The target is an L-dopachrome isomerase from an oomycete, possibly a single domain of the protein. The site is made mostly of loops, bordered by a little helix and strand, and the binder is a nanobody.

Target sequence: MNPHFQIRPKPNEAKLKEEAMPFVHVSSNVPKASVDADAAIRAISKALSVALDRPEHYLMVHLDLEQSMLFQASDAPCAFIHIRSIGKIDAERNPKTAAALTATVAEVLKLPADRVFLNLDDIAAGNWAMNGKLFG

Starting nanobody: QLQLVESGGGLVQAGGSLRLSCTASGRATSMGWFRQGPGKEREFVALIYWNSGTTYYADSVKGRFTISRDNAKNTLYLQMNSLKSEDTAVYYCAAYVNSRTSSRLEKYWGKGTRVTVSS

A model of the two together, with the target as the first chain:
Amino acid sequence: MNPHFQIRPKPNEAKLKEEAMPFVHVSSNVPKASVDADAAIRAISKALSVALDRPEHYLMVHLDLEQSMLFQASDAPCAFIHIRSIGKIDAERNPKTAAALTATVAEVLKLPADRVFLNLDDIAAGNWAMNGKLFG
Amino acid sequence: QLQLVESGGGLVQAGGSLRLSCTASGRATSMGWFRQGPGKEREFVALIYWNSGTTYYADSVKGRFTISRDNAKNTLYLQMNSLKSEDTAVYYCAAYVNSRTSSRLEKYWGKGTRVTVSS
């Protein structure tokens, strides 16, 4: 049994659950060399931090370029954004999150915003782990 | 394997023009031009998505270079106008192709064609 998995009544247990790591995966058929990929991944991280009101310290960003992708039967530039978070995914916040991440990705990957798909998943803390320990 | 053959390089005076060609032995999802100047790393110049015709350009060539393709001839072009000494480089054709074994596009390179811009 992982001893960190058994964290029991600590003063900041509620904070640990609220500060669980959001994750965003951005996939695109855009070639890496046609953009500044380092600047892009940093811009996505900052945009997600602002959108979810969580420090970048708690985020993971995966930028996946040069992927085989087709959208509306076209190989024109496109992207898919998959955001997972413990909380902060709801009907009130989602429109702003979707707009901000779409705008950021369209800008940094130099592609039309109407060729960006985005999906938001609210993840239970008991289904998310770090260092072998569940957050719930 | 995809084969790429460039042509059209040469010596040209500053302010002049050249047109590069690259013939591909098969289909690519996108094709583009890269260049490597003396003592420099290979850098991006321009890209075109084959079916849609969507184009991208490096800032340093925007407005001076035009990338295009001829679908019937499976040929990529780079029209280079208002050439500068800084444009002196070996120009490489590149193609991005769907992989049979991976979700990643495979990248193929030509052998390059030399462009020299004299003052």

Both chains are numbered sequentially, without an antibody numbering scheme. The nanobody's framework residues Phe34, Phe44 and Leu47 cover target Pro31, Ala33 and Ser34. Its second binding loop (CDR2) and adjoining strand meet target Asn29, Ala76, Pro77 and Lys110, while its third (CDR3) runs along target Asp64 to Ser68.

All structures and outcomes here are computer predictions, not measurements. Each mutant is made from, and compared with, the best nanobody so far, called the template.

## Mutant 1: positions 49 and 99

The double mutation p.Tyr49Thr/p.Ser99Lys alters CDR2 and CDR3. Tyr49 rests on target Pro77 and hydrogen-bonds to the backbone of target Asn29, while Ser99 only grazes target Ser68. Predicted affinity falls steeply, and no reliable complex emerges. Threonine may be too short to replace the ring, although the lysine could also contribute.

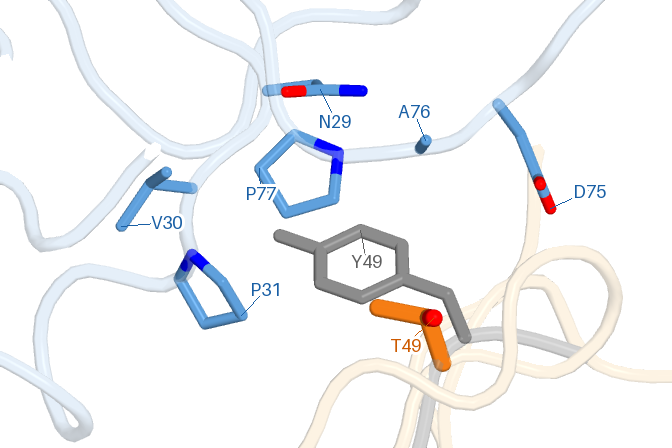
The p.Tyr49Thr mutation near target Asn29 and Pro77, with the old side chain gray, the new one orange and target residues blue. Dashes in these pictures mark polar contacts in a single prediction; the description keeps to bonds found in a majority of the models.

## Mutant 2: position 104

In CDR3, p.Arg104Gly removes a side chain that forms a salt bridge with target Asp64 and a hydrogen bond to the backbone of target Leu65. Predicted binding is essentially unchanged, and the template keeps arginine. Glycine merely brushes target Glu66 to Ser68. The ion pair may barely repay the cost of ordering and desolvating a flexible side chain.

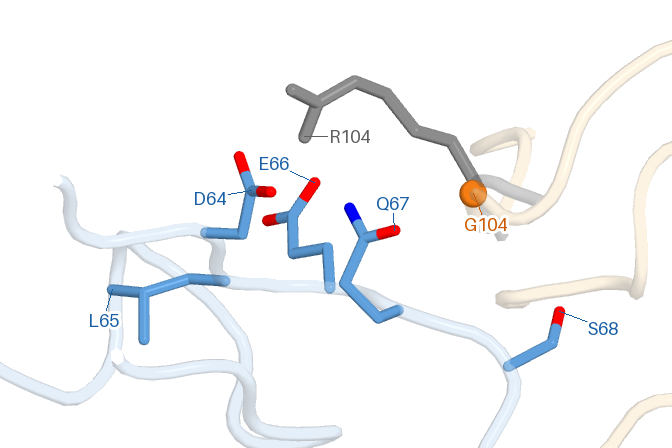
The p.Arg104Gly mutation beside target Asp64 to Ser68.

## Mutant 3: positions 29 and 103

The pair p.Thr29Arg/p.Ser103Gly replaces a CDR1 threonine that scarcely reaches target Asp75 and a CDR3 serine hydrogen-bonded to target Gln67 and Ser68. It is computed to be highly unfavorable. The nanobody cannot be placed with confidence, so added bulk and a looser loop both remain possible causes.

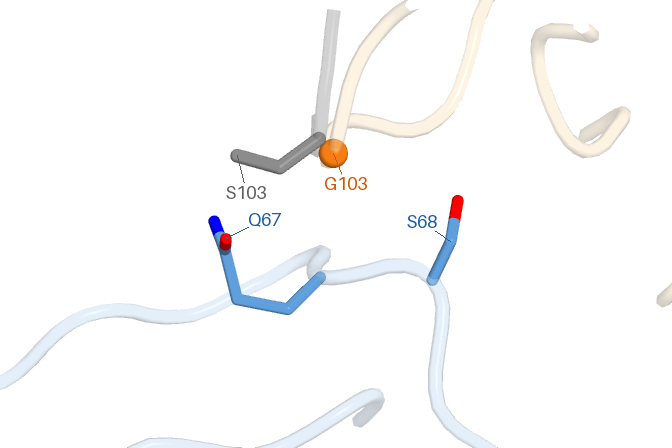
The p.Ser103Gly mutation with target Gln67 and Ser68.

## Mutant 4: positions 49 and 105

With p.Tyr49Trp/p.Leu105Lys, the ring facing target Asn29 and Pro77 grows, and a CDR3 leucine lying along target Glu66 to Ser68 gives way to a charged residue. Predicted affinity rises, making this the new template.

Trp49 lacks the tyrosine's hydrogen bond but spreads over target Asn29, Val30, Pro31 and Pro77. Lys105 keeps the main-chain bond to target Glu66 but no longer presses on target Ser68. Nanobody Asn51 gains a hydrogen bond to target Asp75, and Ser103 loses one to target Ser68. Broader ring packing may help, but neither mutation is isolated.

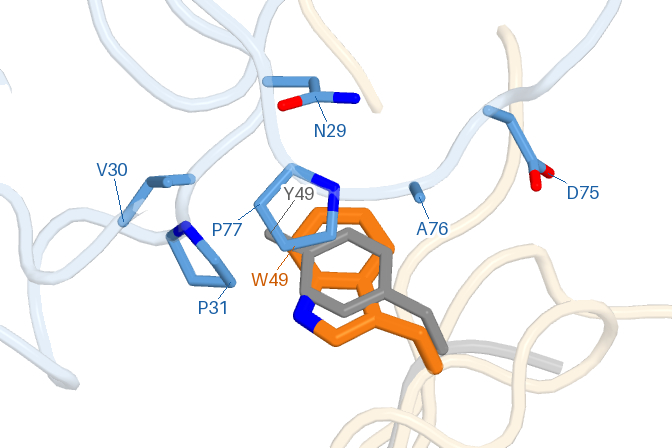
The p.Tyr49Trp mutation among target Asn29, Val30, Pro31 and Pro77.

## Mutant 5: positions 30 and 49

In p.Ser30Ile/p.Trp49Tyr, a CDR1 serine in faint contact with target Pro31 becomes hydrophobic, and the tryptophan spanning target Pro31 and Pro77 reverts. The combination is predicted to improve binding and is carried forward.

Ile30 sits against target Pro31, and Tyr49 against target Asp75 and Pro77. The backbones of nanobody Asn51 and Ser52 now bond to target Asp75, replacing the earlier Asn51 bond, and Ser103 recovers its lost bond. Isoleucine plausibly suits the nonpolar proline ring, though the credit belongs to the pair.

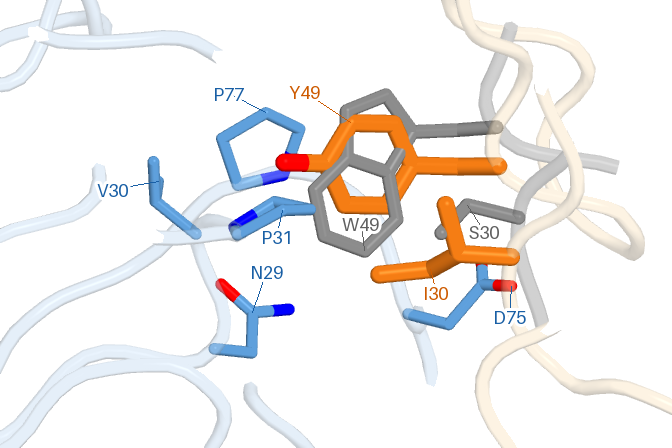
The p.Ser30Ile/p.Trp49Tyr mutations with target Pro31, Asp75 and Pro77.

## Mutant 6: positions 99 and 107

Both changes in p.Ser99Leu/p.Lys107Tyr lie in CDR3, where Ser99 skims target Ser68 and Lys107 has no lasting contact with the target. Predicted binding is greatly reduced, with no dependable binding geometry. Such sparse contacts do not explain the loss, which might reflect an altered loop shape.

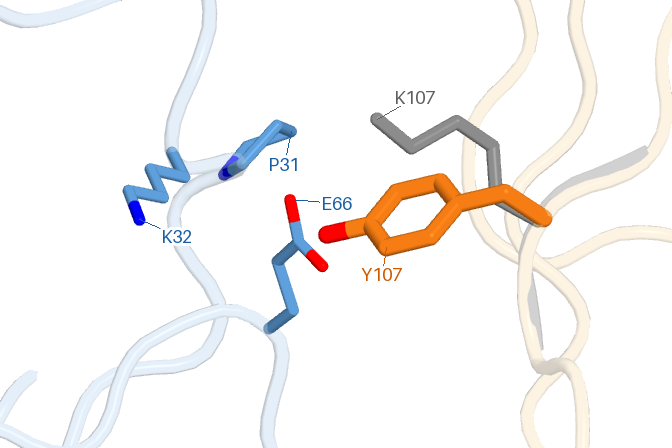
The p.Lys107Tyr mutation laid onto the template's pose, near target Pro31, Lys32 and Glu66.

## Mutant 7: positions 51 and 104

The mutant p.Asn51Arg/p.Arg104His changes a CDR2 asparagine that lies against target Asp75 and the arginine that engages target Asp64 and Leu65. Predicted affinity falls sharply. Arg51 retains only the backbone bond to target Asp75. His104 loses the salt bridge but hydrogen-bonds to target Leu65, Glu66 and Gln67. Since glycine is tolerated at 104, Arg51 is the likelier cause, though it is not tested alone.

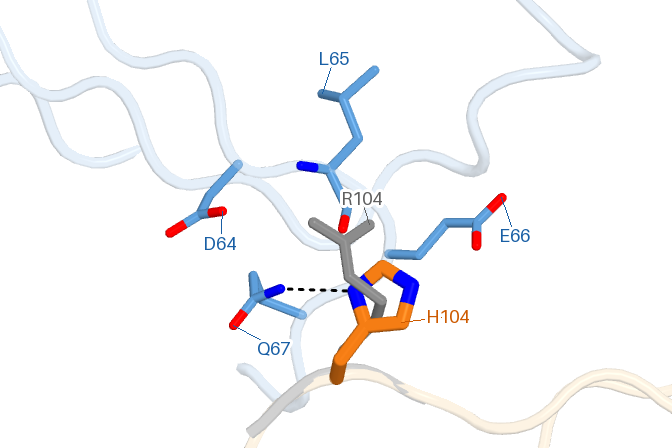
The p.Arg104His mutation beside target Asp64 to Gln67.

## Mutant 8: position 29

Here p.Thr29Arg appears by itself, replacing the threonine at the fringe of target Asp75. It is predicted to impair binding severely. Arginine makes only glancing contact with target Ser68 and Asp75. Although nanobody Tyr49 regains its bond to target Asn29, Ser103 loses its bonds to target Gln67 and Ser68. The long side chain probably disturbs CDR3, which could also account for mutant 3.

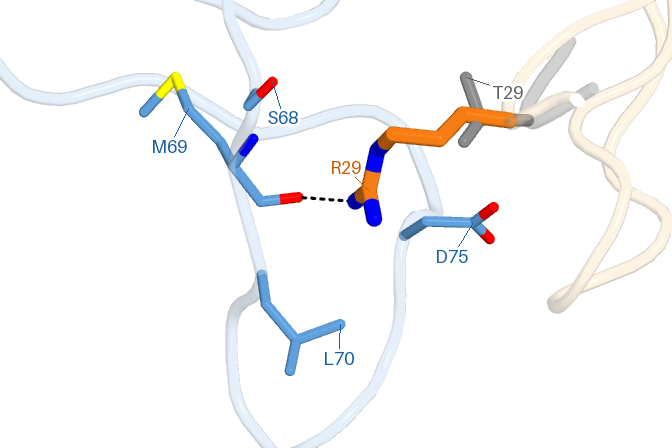
The p.Thr29Arg mutation near target Ser68, Met69, Leu70 and Asp75.

## Mutant 9: position 56

On the strand following CDR2, p.Tyr56Glu replaces a tyrosine that leans on and hydrogen-bonds to target Lys110. The change is computed to be favorable and enters the template. Glu56 stays against the lysine and forms a salt bridge with it, so a complementary charge seems to serve better here than a ring.

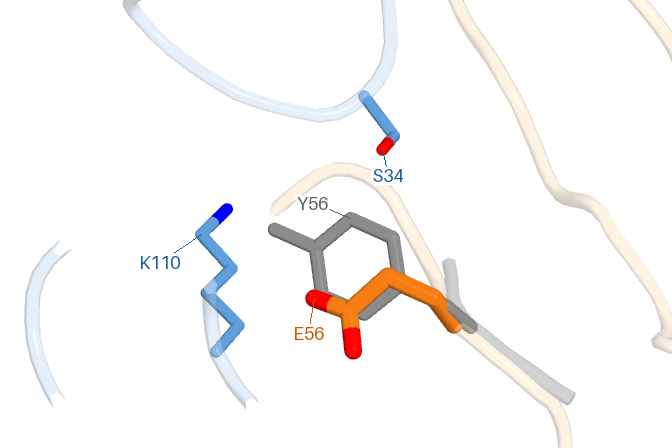
The p.Tyr56Glu mutation with target Ser34 and Lys110.

## Mutant 10: positions 52 and 96

The pair p.Ser52Arg/p.Tyr96Ile affects two loops. Ser52 in CDR2 hydrogen-bonds to target Asp75 and abuts target Ala76, while Tyr96 in CDR3 covers target Pro31 and Glu66. Predicted binding is drastically reduced, and no credible complex is obtained. Crowding at 52, loss of the ring at 96, or both may be responsible.

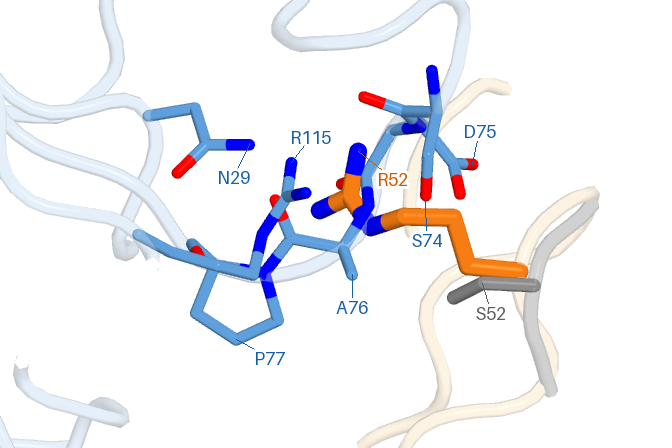
The p.Ser52Arg mutation laid onto the template's pose, beside target Ser74 to Pro77 and Arg115.

## Mutant 11: position 105

The reversion p.Lys105Leu removes a lysine lying against target Glu66 and Gln67. Predicted affinity rises, and leucine joins the template. It preserves the main-chain bond to target Glu66 and restores packing with target Ser68, although nanobody Ser103 gives up a bond to that serine. A neutral, branched side chain apparently covers this stretch better, which suggests that lysine is not the source of the gain in mutant 4.

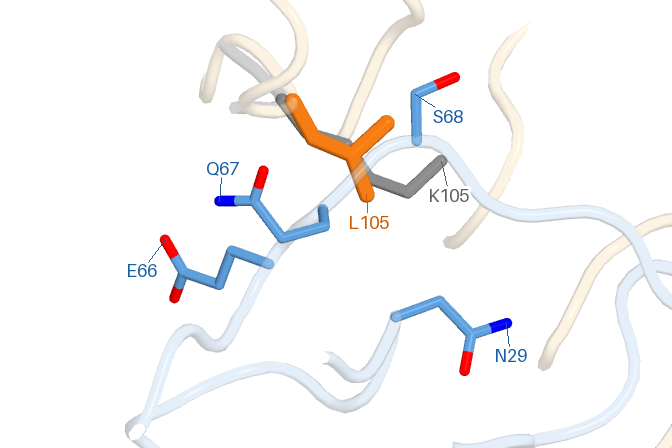
The p.Lys105Leu mutation along target Glu66, Gln67 and Ser68.

## Mutant 12: leucine at 49

The mutation p.Tyr49Leu exchanges the ring resting on target Asp75 and Pro77 for an aliphatic group. It is computed to be strongly unfavorable, leaving the nanobody's placement uncertain. Hydrophobicity alone seems insufficient, perhaps because proline stacks particularly well on a flat aromatic face.

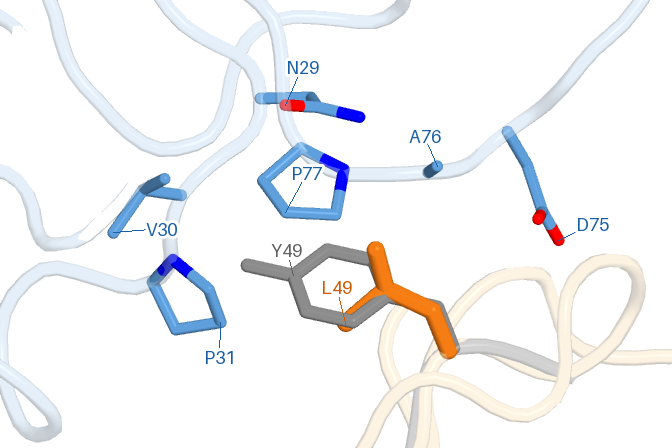
The p.Tyr49Leu mutation laid onto the template's pose, near target Pro31, Asp75 and Pro77.

## Mutant 13: serine at 49

With p.Tyr49Ser, the same position facing target Asp75 and Pro77 keeps a hydroxyl but no ring. Predicted affinity falls far below the template's, and no trustworthy contacts can be assigned. Serine presumably lacks both the reach and the surface of tyrosine.

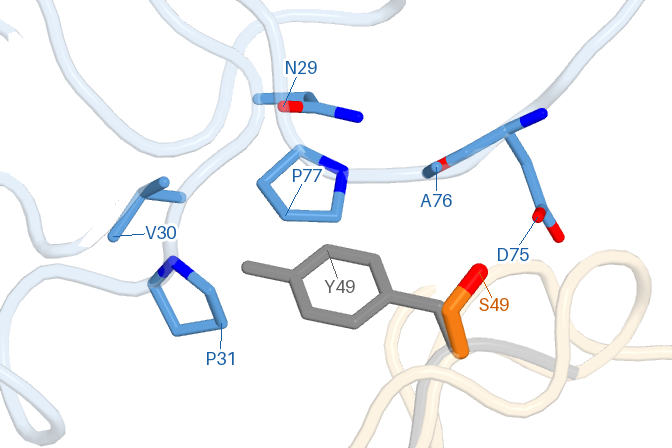
The p.Tyr49Ser mutation laid onto the template's pose, near target Asn29, Asp75 and Pro77.

## Mutant 14: positions 49 and 52

In p.Tyr49Ile/p.Ser52Gly, CDR2 exchanges both the ring on target Pro77 and the serine bonded to target Asp75. The pair is predicted to impair binding greatly, and no well-defined complex results. Ring loss could suffice, judging from the single mutants at 49, so glycine's own effect is unknown.

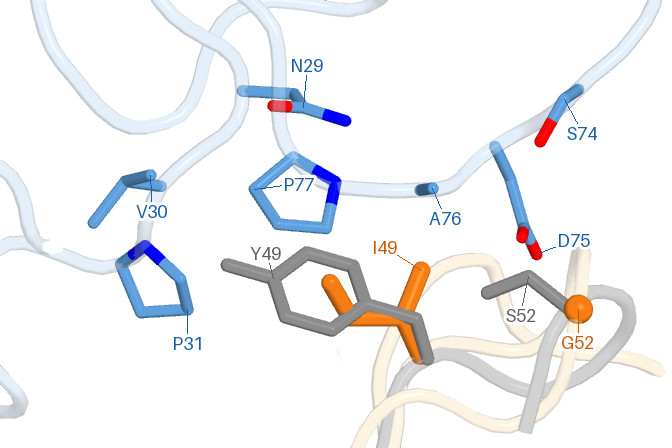
The p.Tyr49Ile/p.Ser52Gly mutations laid onto the template's pose, beside target Ser74 to Pro77.

## Mutant 15: tyrosine at 105

The mutation p.Leu105Tyr enlarges the residue covering target Glu66 to Ser68. Predicted binding is about the same, so leucine stays. Tyrosine keeps the existing contacts and also reaches target Asn29, while nanobody Ser103 regains a bond to target Ser68. These additions may simply offset the cost of accommodating a larger, more polar group.

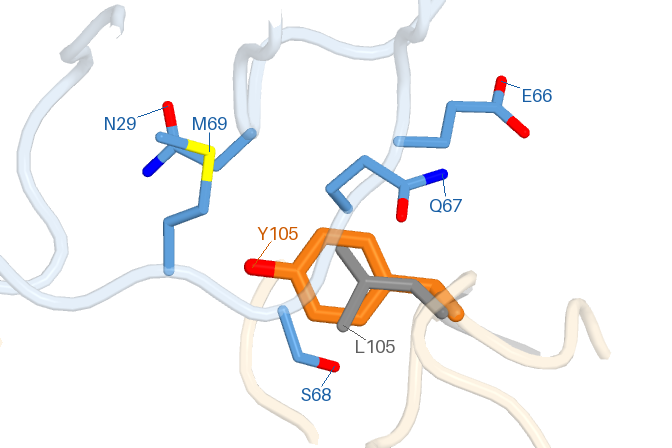
The p.Leu105Tyr mutation with target Asn29 and Glu66 to Met69.

## Mutant 16: position 52

The substitution p.Ser52Thr adds a methyl group to the serine that bonds to target Asp75 through both backbone and side chain. Predicted binding is reduced. Threonine still touches target Ala76 but makes neither bond. Nanobody Tyr49 shifts from target Asp75 to Ala76, and Asn51 now holds the aspartate by its side chain instead of its backbone. Branching probably distorts a closely fitted turn.

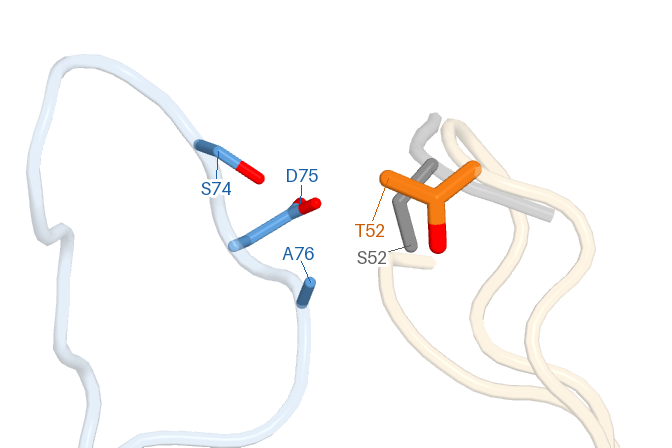
The p.Ser52Thr mutation beside target Ser74, Asp75 and Ala76.

## Mutant 17: positions 30 and 51

The pair p.Ile30Met/p.Asn51Tyr replaces the isoleucine on target Pro31 and the asparagine whose backbone bonds to target Asp75. Predicted affinity falls heavily, without a convincing arrangement of the chains. As in mutant 7, bulk at 51 may disrupt the turn, but methionine cannot be excluded as a cause.

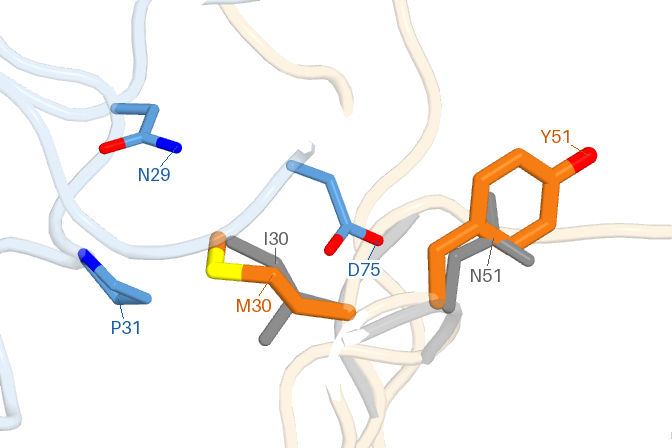
The p.Ile30Met/p.Asn51Tyr mutations laid onto the template's pose, near target Asn29, Pro31 and Asp75.

## The resulting nanobody

The best design overall is mutant 11: QLQLVESGGGLVQAGGSLRLSCTASGRATIMGWFRQGPGKEREFVALIYWNSGTTEYADSVKGRFTISRDNAKNTLYLQMNSLKSEDTAVYYCAAYVNSRTSSRLEKYWGKGTRVTVSS

It differs from the start only by p.Ser30Ile/p.Tyr56Glu, positions 49 and 105 having reverted. Its predicted binding is much improved over the start, and its interface is modelled with confidence.

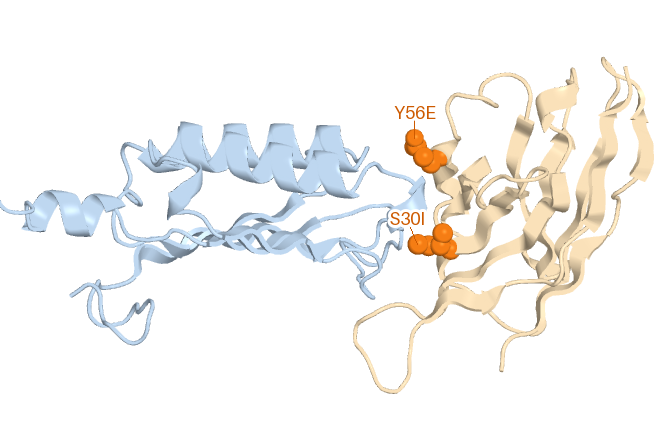
The whole final complex, with the target pale blue, the nanobody pale orange and the side chains that differ from the start as orange spheres.

## What the target asks of a binder

The predictions favor nonpolar cover for the target's Pro31 and Pro77: an aromatic residue at nanobody position 49, with tyrosine there and isoleucine at 30 as the best pairing tried. They favor a compact CDR2 turn, in which the backbone of residues 50 to 52 and the Ser52 hydroxyl hold target Asp75, and glutamate at 56 opposite target Lys110.

In CDR3, the best model pairs the main chains of Ser103 and residue 105 with target Ser68 and Glu66. Leucine or tyrosine suits 105 better than lysine, while the Arg104 salt bridge appears dispensable. Nanobody Phe34, Phe44, Leu47, Thr54, Tyr96 and Asn98 complete the interface, but none is tested alone.

The predictions disfavor a nonaromatic residue at 49, branching at 52 and arginine at 29. Larger side chains at 51, 52 and 99 also warrant caution, although that evidence comes only from double mutants.